# A nanobody against a PadR transcription regulator

The target was a PadR N-terminal domain-containing transcription regulator, possibly a single domain of the full protein. Its site combined a mostly polar, charged stretch of helix and loop with a more hydrophobic patch flanked by lysines.

Target sequence: MPRTPALTSLAVAALALLAEGPTHPYEMYQTLMQRSENRLVKVRPGSLYHTVDRLAWQALVRATGTEREGNRPERTTYEITEKGTLALAERVAEILGTPVNEFPEFPLGLGEAHNLPLETVIALLRKRVGLLRADIAVLDNAIDTVRAKGLPVKYWMDVRYLRTMAEADVAALDALIDDLVSGELSWDEEKHHP

Starting nanobody: QVQLVEYGGGSVQAGGYLRLSCVASGSTLGVGLMGWYRQAPGKERELVASILRSGGTDYADSVKGRFTISRDNAKNTVYLQMNSLKPEDTAVYYCAAIFLKFNFPDYWGQGTQVTVSS

Folding the sequences together gives this model.
């Protein structure tokens, strides 16, 4: 097997946590869930343990101690290595500098929307816009919270970016809905007689 | 899950110095970003300085060059060295473990009074 895969998103999240300080996978999982990091990274406990094991095998983290308390399973504390710190930085740089196709489903569905009646498409897009506006409200509250803390933008610019992209999405969909409602974008109603 | 206790407050004349310390106990992950806030009477609480576990620092403009934040990770302790103190630095100073993501609660100390007389 000739190729070493790039660090997964979960591996990046695990390394970033260990850069904050040594810990064990049980606490890592709880921290990721408490911080709502699952909005960016799919986190399952089994996958996290496997990820940490793989990082240790790659020498990006190392075990620093194993503790046993009563009849509980042994807990292994890990710390990030210098190689791990460099790998984290390299992977973050790659993500920031190199766009990749993430194969989003919504443009696929939009490209097949002609298979639905016009009225159905409009209703579904309006529903989607409503949900996106709710997401924007959540992001606005989060931004207000971090601004009230006085945090430099470098610590929350991901949230600002997500909010900006959601607003652009709503704007594009609002325009599309207007075109559909006005008839500027024609629909073959004889093809779909619901 | 993180408990924070401040030490080192007191009264000093303008131009003087004080050193605050903050001892954290509990989860090590909750102390990744630590900081000092201050609140003067009738004013809102403001972030004065912050420090990452890795050592990166940020300062409010009003204290740059006069205050230095540092940490000892082995002791889970964060320090604020306050030099060239001014009467406007008078406030209750709070240690905080600061949440970088919006869904994790911040942890706060009880506060320590710093009074700078002219």

All structures and outcomes here were predicted by computer, and none was tested experimentally.

Initially, the binder's CDR1 lay against target T23 and E27, CDR2 spanned target E20 and Y155, and CDR3 reached from target R35 to K149. Framework Y37 also met target K149. Each round applied one or more swaps to the template, the best design up to that point. Swaps always name binder residues.

## CDR3 and its neighbouring loops

Round 1 tried K101G, removing a lysine that rested against target R35 and formed a salt bridge with target D158. The swap was predicted to be neutral, and the template stayed. Glycine only grazed the target, while binder F102 gained contact with target V146 and binder L29 exchanged target T23 for Q30. The salt bridge appeared dispensable.

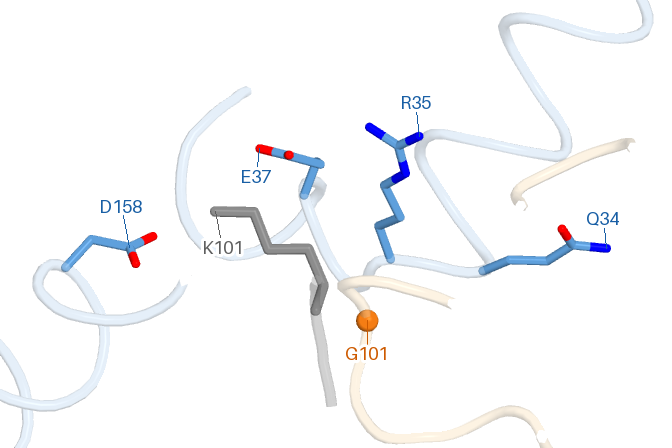
K101G beside target R35 and D158, with the old side chain in gray, the new residue in orange and target residues in blue. Here and below, any dashes link polar atoms that lie close in one sampled model; the description keeps to bonds found in a majority of the models.

Round 2 combined L33F+L52W+D58N+L100T. All three leucines lay at target Y155, L33 only loosely, while D58 touched target P152, paired with K154 and hydrogen-bonded to Y155. The variant ranked far worse and could not be placed reliably. Crowding around the tyrosine or loss of the charge pair may have contributed, but no swap was isolated.

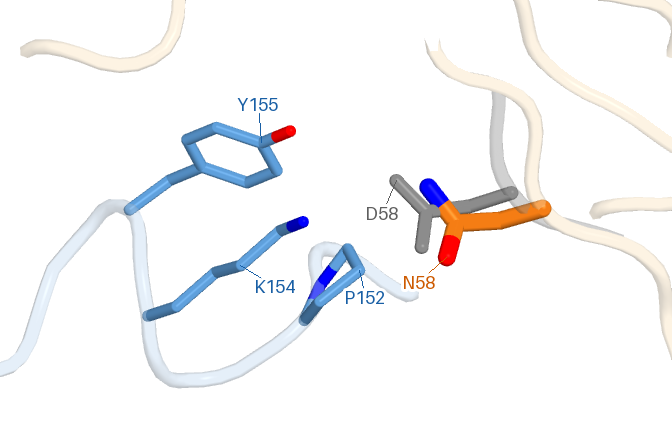
D58N with target P152, K154 and Y155.

In round 3, L29Q+R53S+I98T replaced a leucine lying on target T23 and E27, an arginine hydrogen-bonded to the backbone of target E20, and an isoleucine against target L151. The result was a large predicted loss, with no dependable binding geometry. Altering contacts in all three loops together may have left too little to orient the binder.

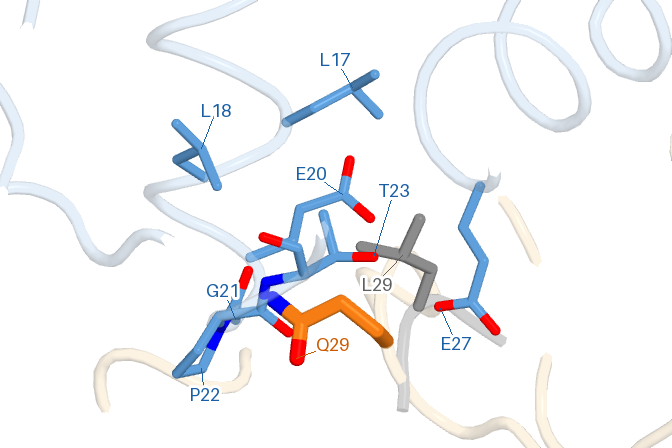
L29Q laid onto the template's pose, near target E20, T23 and E27.

Round 4 made G32A+L52F+F102R. G32 had skimmed target E20, L52 had met target Y155, and F102 had covered target A142. The variant was less likely to bind, by the model, and its placement was uncertain. Arginine might have been unwelcome between a nonpolar helix face and target R39, although either companion swap could have mattered.

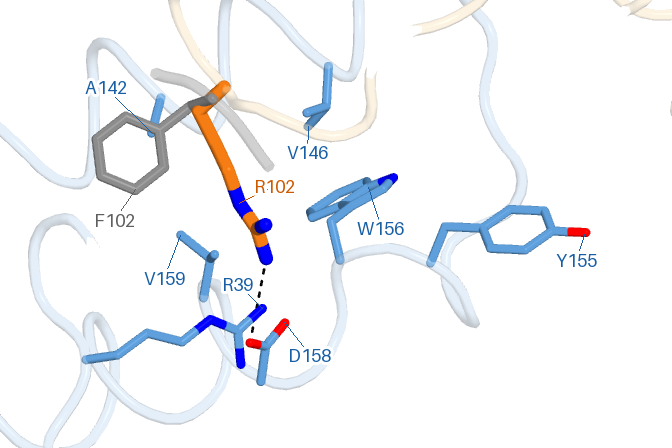
F102R among target R39, A142, V146 and V159.

Round 5 introduced L29I+R53V+F102M, at residues touching target T23 and E27, E20 and G21, and A142, respectively. It ranked level with the template and was not kept. I29 retained target E27, V53 retained target E20 and G21, and M102 moved to target Q34 and R35. Hydrogen bonds from binder R53 to target E20 and binder N103 to target S36 disappeared, suggesting that neither was essential.

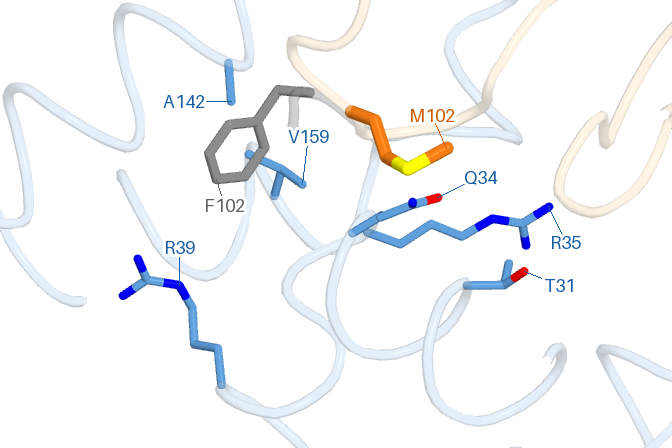
F102M with target Q34, R35 and A142.

## Around target K149, L151 and Y155

Round 6 tested L52I+I98L+K101Q, where the old residues met target Y155, L151, and R35 and D158, respectively. The set was predicted to be neutral and was left behind. I52 still touched target Y155, and Q101 kept target R35 without the salt bridge to D158. L98 eased away from target L151 as binder L33 gained contact there, perhaps compensating.

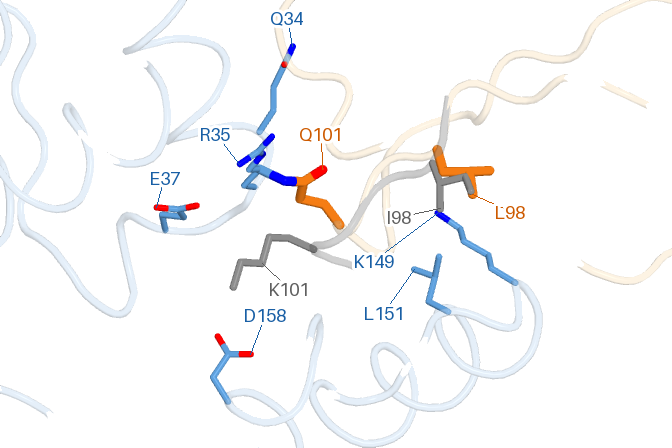
K101Q and I98L with target R35, K149, L151 and D158.

Round 7 applied R53A+L100M+N103L+D106Q. R53 and N103 had hydrogen-bonded to target E20 and S36, L100 had leaned on target Y155, and D106 had formed a salt bridge with target K149. The variant underperformed heavily in silico, yielding no trustworthy arrangement. Both hydrogen bonds had been lost harmlessly before, so the salt bridge or the combined changes in shape were likelier causes.

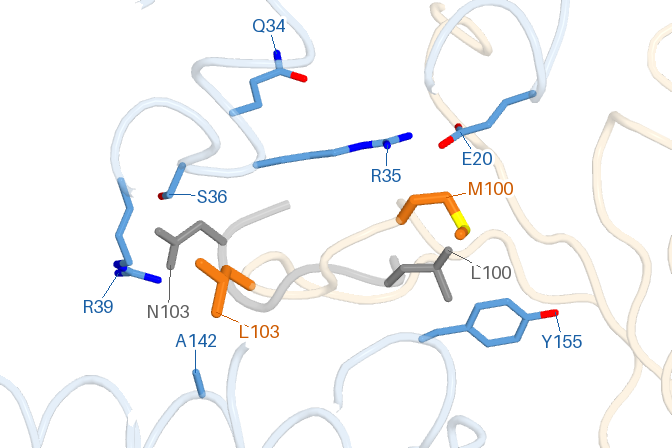
L100M and N103L with target R35, S36 and Y155.

Round 8 made the single swap F99I, at a residue whose backbone hydrogen-bonded to target K149. The ranking hardly moved, and the template kept phenylalanine. Isoleucine preserved the bond, presumably because a main-chain contact did not need the ring.

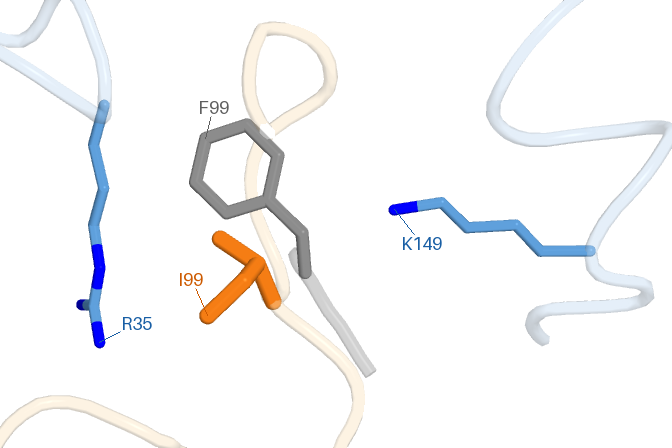
F99I with target R35 and K149.

## CDR1 and CDR3 on either side of target R35

Round 9 brought L29I+G32R+F102L. L29 had rested on target T23 and E27, G32 had brushed target E20, and F102 had met target A142. The variant was about as likely to bind, by the model, and was not adopted. I29 touched target E27 and Q30, and L102 retained target A142. R32 formed a salt bridge with target E20 but pressed against positively charged target R35, so attraction and repulsion may have cancelled.

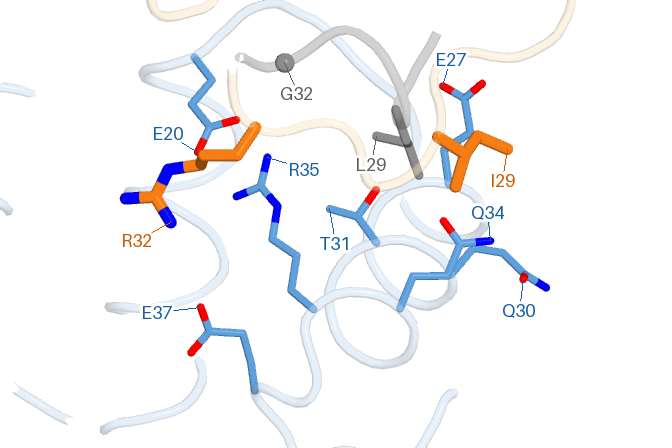
L29I and G32R near target E20, E27 and R35, with the old binder laid onto the new pose.

Round 10 used L29E+R53Q+I98V+N103L, changing residues in contact with target T23 and E27, E20 and G21, L151, and S36, respectively. It ranked far worse, and its position on the target was unresolved. A glutamate near target E20 and E27 could have been repelled, although the four swaps could not be judged separately.

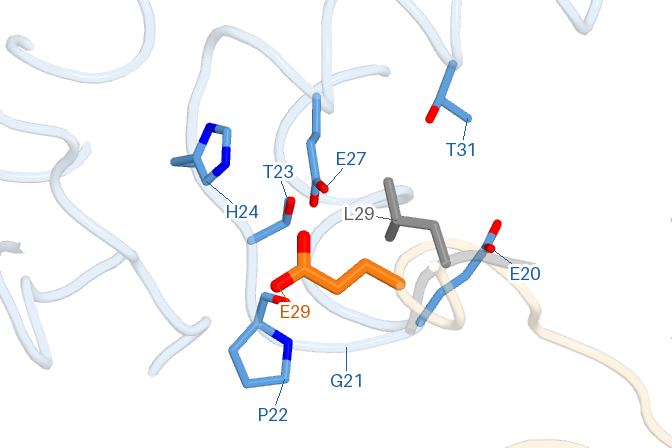
L29E laid onto the template's pose, near target E20, T23 and E27.

In round 11, L100W+F102M+D106Q altered the contacts with target Y155 and A142 and the charge pair with target K149. The combination was predicted to be deleterious, with no reliable placement. Methionine at 102 had been tolerated in round 5, so suspicion fell more on the bulky tryptophan or the missing aspartate.

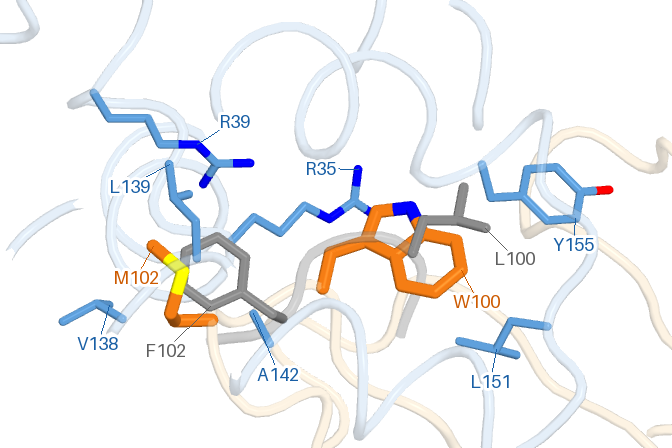
F102M and L100W with target R35, A142, L151 and Y155.

Round 12 tried F99M, again at the backbone hydrogen bond to target K149. It brought neither a predicted gain nor a loss, leaving the template unchanged. That bond survived, while the one from binder N103 to target S36 lapsed. In this setting, the side chain at 99 seemed to matter little.

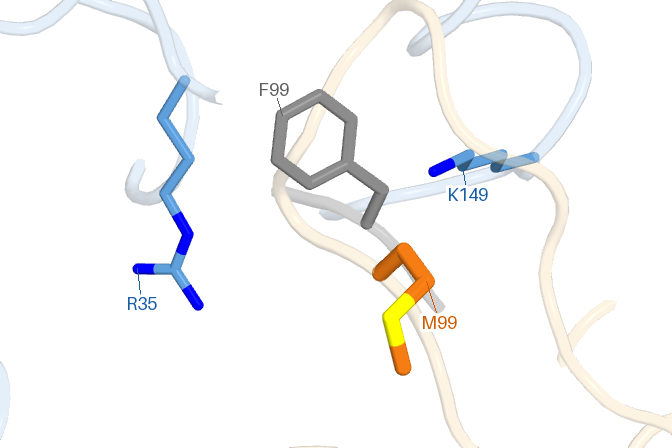
F99M with target R35 and K149.

Round 13 changed CDR1 through L29S+G30A+G32N. L29 had lain against target T23 and E27, G30 had lacked a consistent partner, and G32 had scarcely reached target E20. The variant ranked better and became the template. S29 hydrogen-bonded to target E27 and T31, A30 touched target Q34, and both backbones hydrogen-bonded to target R35, against which N32 settled. Binder R53 gained a salt bridge to target E20, though near the like charge of target R35, and binder N103 lost its bond to target S36. The polar network, perhaps helped by a stiffer loop with fewer glycines, plausibly explained the joint effect.

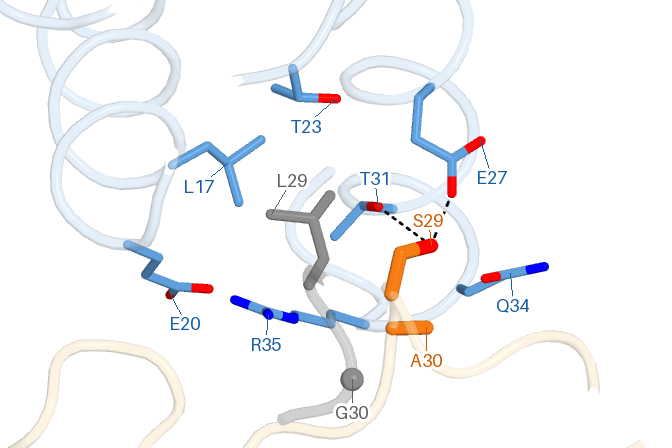
L29S and G30A with target E27, T31, Q34 and R35.

## Across the polar and hydrophobic patches

Round 14 applied F99I to the new template, where the F99 backbone still bonded to target K149. The variant outperformed the template in silico and replaced it. I99 gave up that bond and lay against target R35. Binder K101 formed a salt bridge with target E37, and binder F104 left target Q34 for V146. Since the same swap had been neutral in round 8, its benefit apparently depended on the remodelled CDR1, which may have favored a different seating of CDR3.

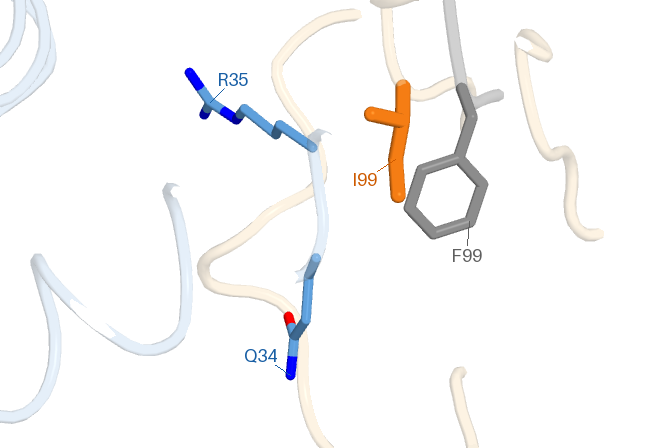
F99I with target Q34 and R35.

Round 15 combined L33F+R53G+D58I+F104D. L33 had touched target Y155, R53 and D58 had formed salt bridges with target E20 and K154, and F104 had nestled among target V146, W156 and V159. A large predicted loss followed, and the swaps were discarded. F33 met target L151 and Y155, and I58 touched target P152 and Y155 without the aspartate's polar bonds. G53 hardly reached target E20, and D104 had no stable partner. Vacating the hydrophobic patch while breaking the charge pairs probably outweighed the new packing.

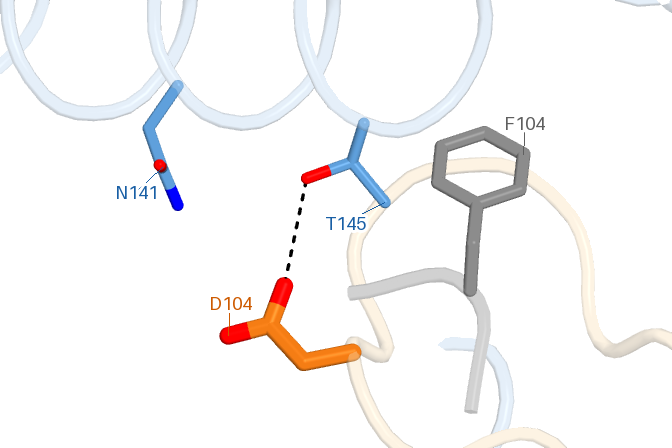
F104D near target N141 and T145, with the old binder laid onto the new pose.

Round 16 made S29R+S54T+L100I+F102Y. S29 had touched target E27 and hydrogen-bonded to T31, S54 had grazed target A19, L100 had met target Y155, and F102 by then lay on target R39. The set was predicted to be beneficial and was carried forward. R29 paired with target E20 and hydrogen-bonded to the backbones of target L17 and G21, despite nearby target R35. T54 touched target E20, I100 kept target Y155, and Y102 spanned target S36, R39 and V138. Arginine's long reach and multiple hydrogen-bond donors probably suited this acidic corner, though the credit belonged to the set.

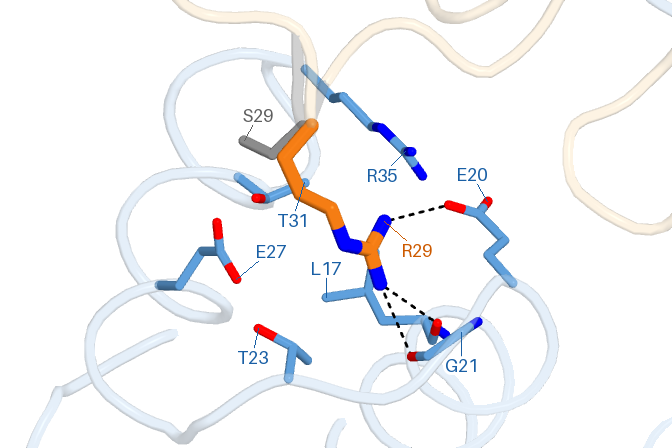
S29R with target L17, E20, G21, E27 and R35.

## The interface as a whole

The best design came from round 16 and carried L29R+G30A+G32N+S54T+F99I+L100I+F102Y relative to the start. It ranked far better than the starting nanobody, with moderate confidence in its predicted interface.

Final nanobody: QVQLVEYGGGSVQAGGYLRLSCVASGSTRAVNLMGWYRQAPGKERELVASILRTGGTDYADSVKGRFTISRDNAKNTVYLQMNSLKPEDTAVYYCAAIIIKYNFPDYWGQGTQVTVSS

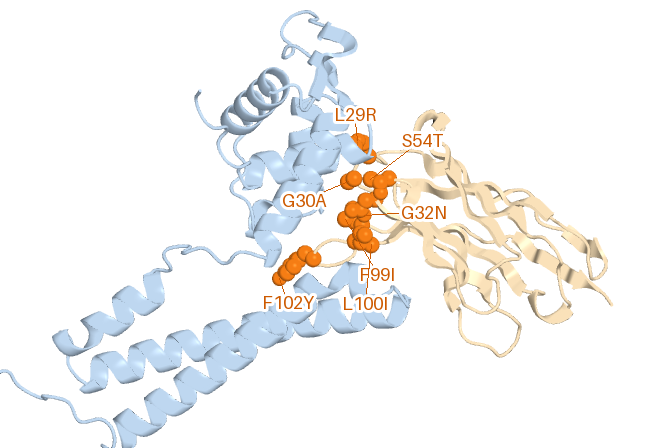
The final complex, with the target pale blue, the binder pale orange and side chains that differ from the start as orange spheres.

On the polar side, the predictions favored a hydrogen-bond donor at binder position 29, serine or arginine, near target E20 and E27. Alanine at 30, asparagine at 32 and isoleucine at 99 together surrounded target R35, with the isoleucine helping only after CDR1 had changed. Binder K101 complemented target E37, and an aromatic residue at 102 covered target R39.

On the hydrophobic side, the predictions favored aliphatic residues at binder positions 33, 52, 98 and 100 around target L151 and Y155, and phenylalanine at 104 against target V146, W156 and V159. Aspartates at 58 and 106 matched target K154 and K149.

They disfavored combinations that neutralized those aspartates, put aromatic bulk at 33, 52 or 100, or placed an acid at 29 or 104. Each of these cautions came from swaps made in groups, so the cost of any one alone remained an inference.